User: I have two sequences to start from. What is the target, and where does the binder sit on it?
Target: MIVEEDLVNVWQGLIETYAEQLAMGILIQDGQDILFSYQAEKLFPAASTIKLGIALYIAEHEVDTSKTVTLKTRVAGAGVLHLLTEKSTWQIAELIQLMLSVSDNTAANALIDYYGMATMQSWLHHRYPSANVQRYFMDFHSDKQNTLSAHDATRMIADIFKPKTGSNQHVYDLMKDSLANQQFREGIFASVTEKDIPQLQLYNKNGTLDGIYHDVGRIVYQERNYNFAIFTEQNTNSQPMIGQQFLQQFGAAFFVKILS
Starting nanobody: QVQLVESGGGLVQAGGSLRLSCAASGSTSRIYLMGWYRQAPGKQRDFLAVILRRGLAFYADSVKGRFTISRDNAKNTAYLQMNSLKVEDTAVYYCAAEVEGPGYPIYWGQGTQVTVSS

Backbone model:
Amino acid sequence: MIVEEDLVNVWQGLIETYAEQLAMGILIQDGQDILFSYQAEKLFPAASTIKLGIALYIAEHEVDTSKTVTLKTRVAGAGVLHLLTEKSTWQIAELIQLMLSVSDNTAANALIDYYGMATMQSWLHHRYPSANVQRYFMDFHSDKQNTLSAHDATRMIADIFKPKTGSNQHVYDLMKDSLANQQFREGIFASVTEKDIPQLQLYNKNGTLDGIYHDVGRIVYQERNYNFAIFTEQNTNSQPMIGQQFLQQFGAAFFVKILS
Amino acid sequence: QVQLVESGGGLVQAGGSLRLSCAASGSTSRIYLMGWYRQAPGKQRDFLAVILRRGLAFYADSVKGRFTISRDNAKNTAYLQMNSLKVEDTAVYYCAAEVEGPGYPIYWGQGTQVTVSS
């Protein structure tokens, strides 16, 4: 199914409508082709979207995800490990699943600690020049920020879904399954569910901070696939949740055309 | 700004079952997980189970296999099905909800008494 030129016009109209309220960075791929691009190299605070990069680092450097990590610190925010306090030792595989499916901040911080933030940052920044992992999640006292662009976020998605044949294939399979089991579906995917639509597969990682709403992922429908990254940051005086509304309208237009 | 009201507590004989309900009201659109806890007299509040919006659930080891958490998003209600109850399950049962947003605030219900007699 070919995305019509009308979709691009609808998306351009949405951008114009929100331009005074939101900074936006967008990249949409139809297979290998760029379907739509808007400030795709603009740098944003990553929020939880950088967790894709953390998982990619592990997939490229770890052959045994049954190894365990003992949790030293638990943090609030997204996740469940701050509630599951009777178990302090978790497999790397379990931490990847929690980090991606429920955006677990304790899991992400434990993985950053285990592999070393500086080592992970150096590899990520070299591979994805806009990517920075420079602070722990929920560390609001730091003057550093985790960053990512829509361009590099889309490359991360493409790299996750690229066919694998090596010893790390099971880590990539775990990442894909975790993105399919994503618990936060209120952005681009708010208007659809796989349950009701045969041959639809949805994969995403969202990112949310105060005034920041991002969604990054992949849509597979029948024989077609789309990679996407949409980043939004509200201006200081914008209405709350305006970035989430933008994501929902952007996604609704996308699926009207994909499924027609 | 979320209110939680538990119901379904009461007296039950050992080996029996109860189903607790927790209805959420107020600013419920940002609730991303709901959970159940209990507190016996003189003890700390214990985690029991949590469920996320799309149904992924986690349990404390002490209740795994006997308790099942579920969720009805249309009604903003979480349920705890408790089977094979033991006298040691006697406690006040609390519902909690975590809300996506600054600070990820946690809201608590006032609790419902469950008493298991031998």

Advisor: The target is a class A beta-lactamase catalytic domain from Enterococcus, from a family of enzymes that break down penicillin-like antibiotics. The binder is a nanobody, and both chains are numbered sequentially. Every structure and every outcome discussed here comes from computation, not from an experiment.

The site has two characters. One part is greasy: target residues Val80, Leu83, Leu84, Leu98 and Val102. Beside it runs a more polar stretch, Gln182, Gln183, Phe184, Arg185 and Glu186, with Glu194 nearby. In the starting model, CDR2 does most of the work: Phe58 sits in the greasy part, while Arg54 reaches the polar stretch and pairs with Glu194. CDR1 and CDR3 add contacts around Gly77, Ala78 and His82.

User: Take the starting nanobody as the reference. In CDR3, Glu98 hydrogen-bonds to the target's His82, and Tyr104 packs against Gly77 and Ala78. How does Glu98Gln/Tyr104Ile change affinity for the target?

Advisor: Probably lowers it, so the reference stays. In the model, Gln98 only grazes His82 and Leu83, and Ile104 has no lasting contact. The binder's Phe47 also loses Leu83. A plausible reason is that neither replacement recovers what the charged and aromatic side chains provided, though the pair can't be separated.

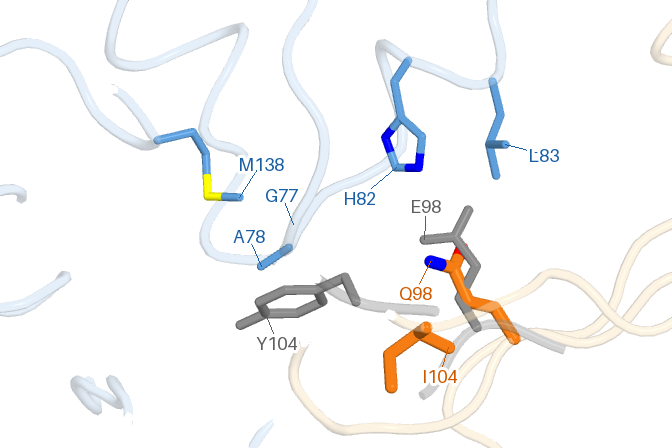
Close-up of Glu98Gln and Tyr104Ile with target residues Gly77, Ala78, His82, Leu83 and Met138; the old side chains are gray, the new ones orange and the target's residues blue. Only one of the repeated predictions is pictured each time, with dashes for its possible hydrogen bonds; only those that persist from model to model count as bonds in the text.

User: Now Phe58Ile/Glu98Leu. Phe58, in CDR2, packs on the target's Val80, Leu84 and Leu98, and Glu98 still holds His82. Does this design hurt or help the binder's binding?

Advisor: Hurts, according to the prediction, and the reference is unchanged. Ile58 gives up all three of those contacts and touches Trp90 instead. Leu98 swaps His82 for Leu83. Tyr32 gains a hydrogen bond to the backbone of Gly79, but that doesn't appear to compensate. Ile58 is probably too small to fill the space the aromatic ring occupied.

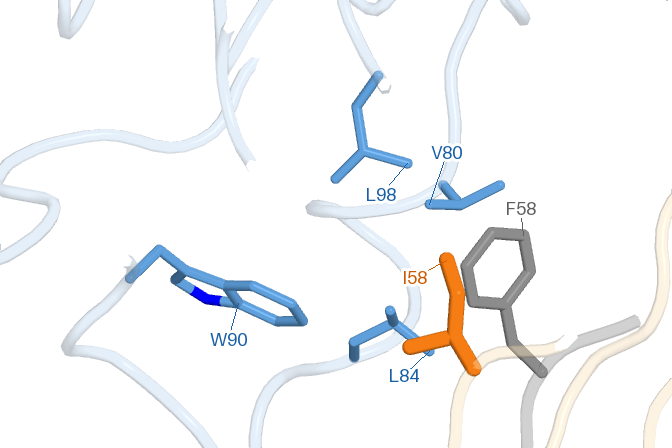
Close-up of Phe58Ile with target residues Val80, Leu84, Trp90 and Leu98.

User: Staying in CDR2, Leu56 packs on the target's Gln183, next to the Phe58 contacts. Should I expect Leu56Met/Phe58Tyr to boost binding?

Advisor: Yes, a boost is likely, and this design becomes the reference. Met56 still packs on Gln183, adds Ser101 and Val102, and its backbone hydrogen-bonds to Gln183, as does the backbone of neighboring Gly55. Tyr58 keeps all three of Phe58's contacts. The longer methionine side chain may explain the wider reach, but the two mutations were only modelled together.

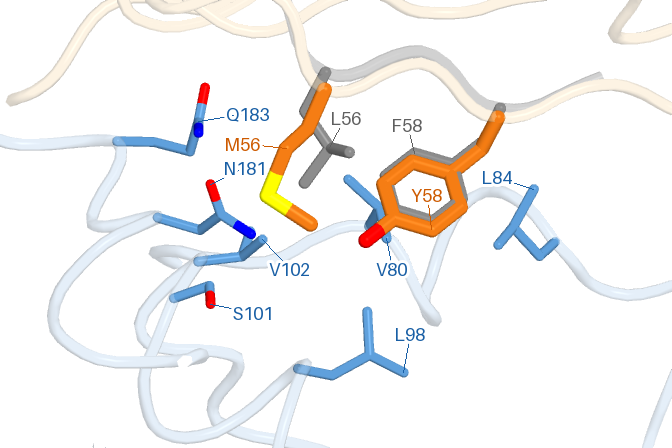
Close-up of Leu56Met and Phe58Tyr with target residues Val80, Leu84, Leu98, Ser101, Val102, Asn181 and Gln183.

User: From that reference, Tyr58 packs on Val80, Leu84 and Leu98, and Tyr104 on Gly77 and Ala78. Any binding benefit from Tyr58Arg/Tyr104Leu?

Advisor: None. It's a predicted liability, and the reference stays. Arg58 keeps only Leu84. Leu104 still packs locally, on Ala76 and Gly77. The likelier problem is a positive charge placed among greasy target residues, though Tyr104Leu could contribute.

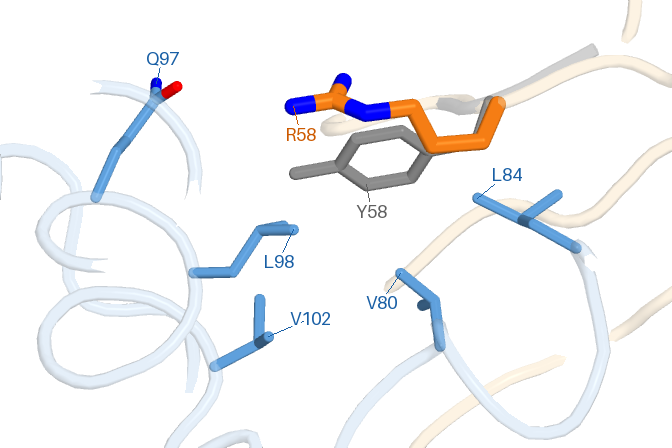
Close-up of Tyr58Arg with target residues Val80, Leu84, Gln97, Leu98 and Val102.

User: Next is Tyr32Arg/Leu52Phe. Tyr32, in CDR1, hydrogen-bonds to the backbone of Gly77 and packs on Ala78 and Phe184. Leu52, in CDR2, packs on Val102 and Gln183. How does the pair change affinity?

Advisor: Probably raises it, so both mutations are carried forward. Phe52 keeps Val102 and Gln183 and adds Val80 and Phe184. Arg32 keeps only Phe184, and elsewhere Glu98 loses its hydrogen bond to His82 and Tyr104 loses Ala78. The broader contact of the larger aromatic ring at position 52 may outweigh those losses.

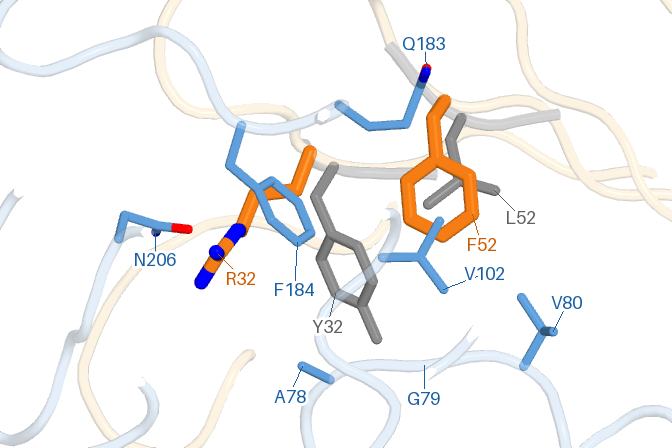
Close-up of Leu52Phe and Tyr32Arg with target residues Ala78, Gly79, Val80, Val102, Gln183, Phe184 and Asn206.

User: Arg30, in CDR1, only grazes the target's Met241, while Tyr58 still has its three greasy contacts. Does Arg30Val/Tyr58Val hurt or help?

Advisor: Hurts, by prediction; the reference is kept. Val58 holds on to Val80 but loses Leu84 and Leu98. Val30 makes only a glancing contact with Glu186. Nearby, Val50 shifts from Leu83 to Val80, and the Arg54 side chain loses a hydrogen bond to the backbone of Ala180. Valine is probably too short to cover the patch that tyrosine covered.

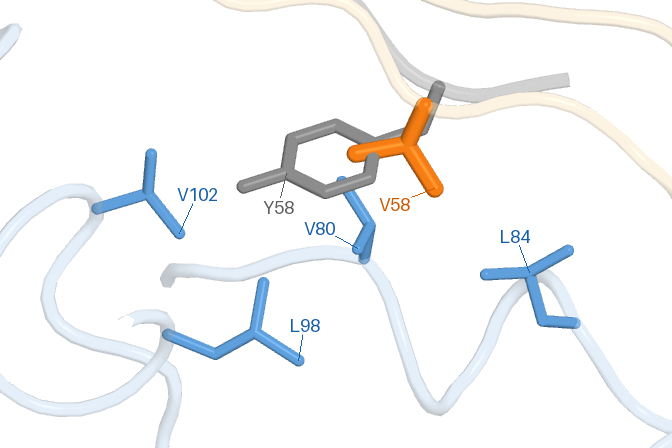
Close-up of Tyr58Val with target residues Val80, Leu84, Leu98 and Val102.

User: What about Tyr58Phe/Glu100Gln? Tyr58 is in the greasy patch, and Glu100, in CDR3, has only glancing contacts with Thr208, Tyr213, Met241 and Gln244. Should I expect a boost?

Advisor: Yes, a boost is likely, and this becomes the reference. Phe58 packs on the same Val80, Leu84 and Leu98, so the hydroxyl seems unnecessary there. Gln100 now packs on Ala78, and its side chain hydrogen-bonds to the backbone of Gly79. Arg32 also gains a salt bridge with Glu186. Which mutation matters more can't be told.

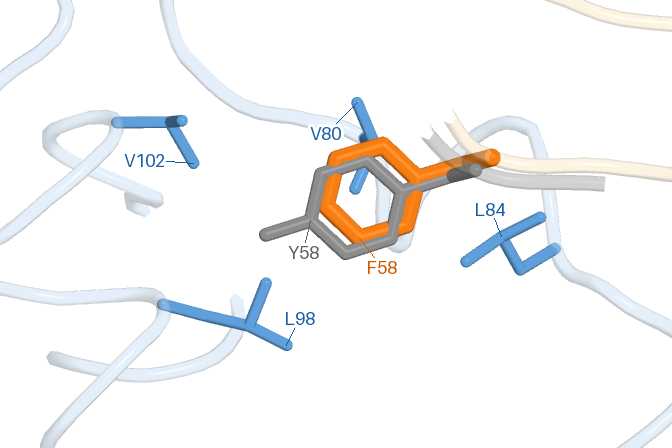
Close-up of Tyr58Phe with target residues Val80, Leu84, Leu98 and Val102.

User: The reference now has two CDR2 phenylalanines: Phe52 on Val80, Val102, Gln183 and Phe184, and Phe58 on Val80, Leu84 and Leu98. Any binding benefit from Phe52Leu/Phe58Leu?

Advisor: None. It's a serious liability in the predictions, with a large drop, and the reference stays. Leu52 loses Val80 and Phe184, while Leu58 keeps all its contacts. The Arg32 salt bridge with Glu186 disappears too. Losing two aromatic rings at once is a reasonable suspect, but the contacts alone don't fully explain so large a fall.

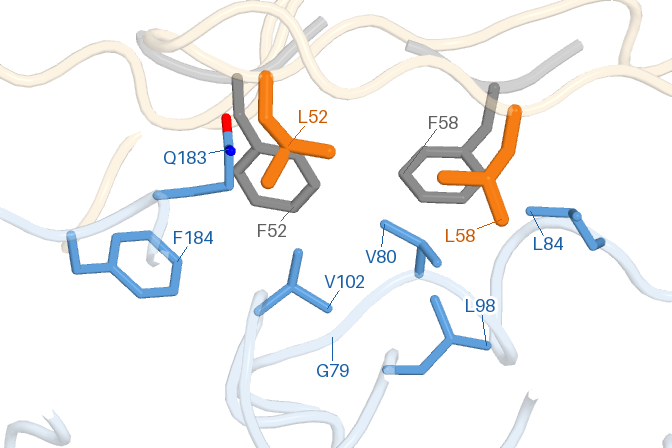
Close-up of Phe52Leu and Phe58Leu with target residues Gly79, Val80, Leu84, Leu98, Val102, Gln183 and Phe184.

User: Met56 now packs on Ser101, Asn181 and Gln183, with a backbone hydrogen bond to Gln183. Val99, in CDR3, has no steady contact. How does Met56Leu/Val99Leu change affinity?

Advisor: Probably lowers it; the reference is unchanged. Leu56 keeps the backbone hydrogen bond and Gln183, but loses Ser101 and Asn181. Leu99 still touches nothing steadily, and the Arg32 salt bridge is lost. The shorter reach of leucine at 56 is one likely reason.

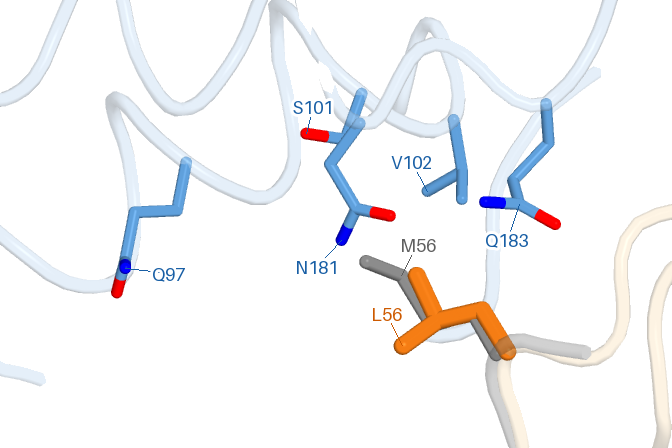
Close-up of Met56Leu with target residues Gln97, Ser101, Val102, Asn181 and Gln183.

User: Arg32 packs on Phe184 and pairs with Glu186, and Phe52 still has its four contacts. Does Arg32Phe/Phe52Asn hurt or help?

Advisor: Hurts, and the predicted loss is large, so the reference stays. The model doesn't settle on a reliable binding arrangement, which leaves no new contacts to interpret. A polar asparagine in place of an aromatic ring at 52, plus the loss of positive charge at 32, could both be involved.

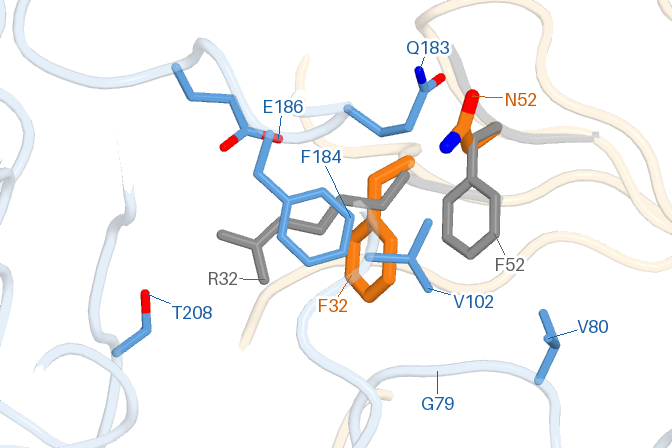
Close-up of Phe52Asn and Arg32Phe, the variant laid onto the earlier design's pose, with target residues Gly79, Val80, Val102, Gln183, Phe184, Glu186 and Thr208.

User: Keep Phe52, then, and try Arg32Ser/Val50Ile. Val50, in CDR2, packs on the target's Leu83. Should I expect a boost?

Advisor: No, expect a decline; the reference is kept. Ser32 still touches Phe184 but can't form the salt bridge with Glu186. Ile50 keeps Leu83 and adds Val80, yet the design is still predicted to be worse. The lost charge pairing is the likelier cause.

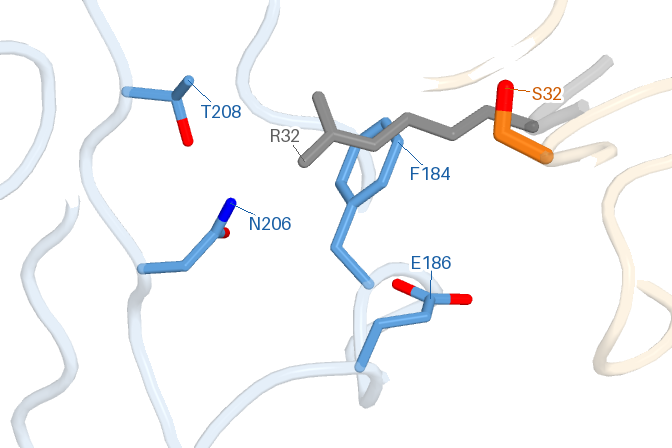
Close-up of Arg32Ser with target residues Phe184, Glu186, Asn206 and Thr208.

User: Arg54 looks busy: its side chain hydrogen-bonds to the backbones of Ala180 and Gln182 and pairs with Glu194, its backbone bonds to Gln183, and it sits close to Arg185. Any binding benefit from Arg54Asp/Phe58Glu?

Advisor: None. It's a liability, with a large predicted loss, and the reference stays. Again the model finds no dependable pose, so there are no contacts to compare. Asp54 would put a negative charge where the arginine met Glu194, and Glu58 would put another among greasy residues. Either could be damaging.

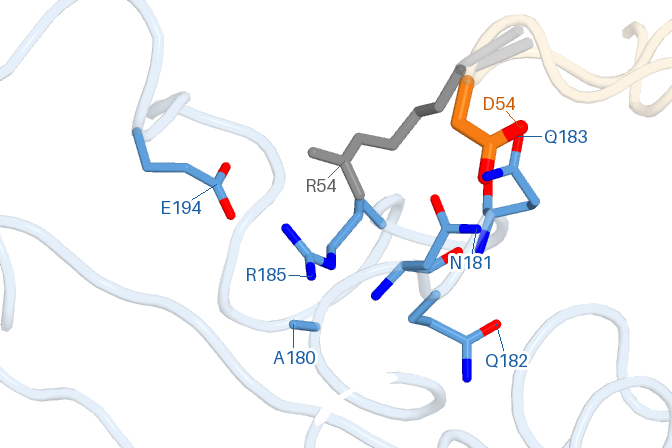
Close-up of Arg54Asp, the variant laid onto the earlier design's pose, with target residues Ala180, Asn181, Gln182, Gln183, Arg185 and Glu194.

User: Two lighter contacts next: Arg53, in CDR2, grazes Gln183, and Tyr104 grazes Thr208. How does Arg53Ser/Tyr104Phe change affinity?

Advisor: Probably leaves it unchanged, so the reference stays as it is. The Ser53 side chain hydrogen-bonds to the backbone of Gln183, and Phe104 packs on Thr208. These look like gains, but they don't translate into a better prediction, and the contacts don't show why.

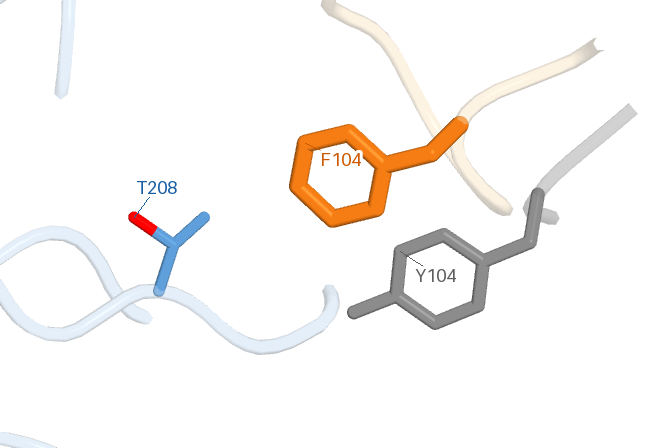
Close-up of Tyr104Phe with target residue Thr208.

User: And Arg54Gln/Met56Asn? Arg54 has its hydrogen bonds and the Glu194 salt bridge, and Met56 packs on Ser101, Asn181 and Gln183. Hurts or helps?

Advisor: Hurts, by prediction, and the reference is retained. Gln54 still packs on Gln183 and Arg185 but loses the salt bridge and its hydrogen bonds. Asn56 keeps its backbone bond to Gln183 and adds a side-chain one, but gives up Ser101 and Asn181. Glutamine has no charge to offer Glu194, which probably matters, though Met56Asn may share the blame.

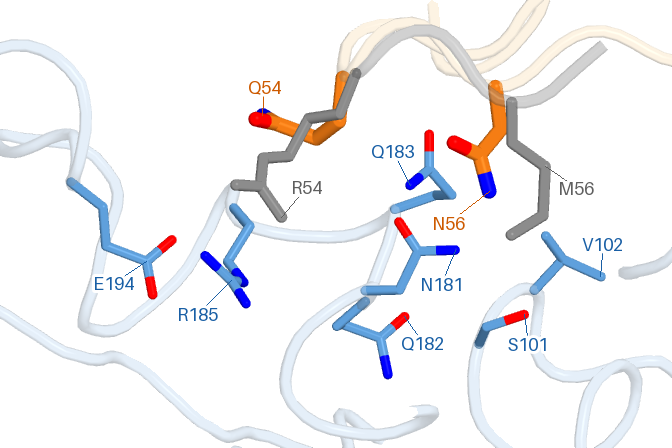
Close-up of Arg54Gln and Met56Asn with target residues Ser101, Val102, Asn181, Gln182, Gln183, Arg185 and Glu194.

User: So which design comes out best overall?

Advisor: The reference set by Tyr58Phe/Glu100Gln. It is predicted to bind far better than the starting nanobody, from which it differs by Tyr32Arg, Leu52Phe, Leu56Met and Glu100Gln. Position 58 went from phenylalanine to tyrosine and back.
Best design: QVQLVESGGGLVQAGGSLRLSCAASGSTSRIRLMGWYRQAPGKQRDFLAVIFRRGMAFYADSVKGRFTISRDNAKNTAYLQMNSLKVEDTAVYYCAAEVQGPGYPIYWGQGTQVTVSS

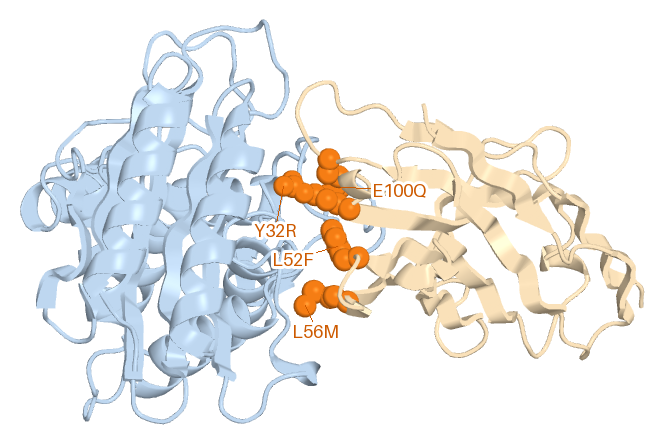
The whole final complex, with the target pale blue, the binder pale orange and the side chains that differ from the start shown as orange spheres.

User: What does this target want from a binder?

Advisor: The predictions favor a CDR2 that is aromatic where the target is greasy and positively charged where it is acidic. Position 58 wants a flat aromatic, Phe or Tyr, against Val80, Leu84 and Leu98; every design with Ile, Val, Leu, Arg or Glu there is predicted to be worse. Position 52 favors Phe over Leu or Asn, bridging Val80, Val102 and Phe184. Position 54 favors Arg, near Glu194, over Gln or Asp. Position 56 favors Met, whose reach Leu and Asn don't match.

Outside CDR2, Arg32 suits Glu186 better than Ser or Phe appears to, and Gln100 is a reasonable partner for Gly79. Position 104 seems to tolerate Tyr or Phe, while the designs with Ile or Leu there fare worse. The role of Glu98 is less clear, since its bond to His82 vanishes in a design that improves.

What to avoid is charge in the greasy patch, small side chains at 58, and acid near Glu194. Since the mutations came in pairs, each of these lessons is a lean, not a proof, and whether any of these designs really binds is unknown.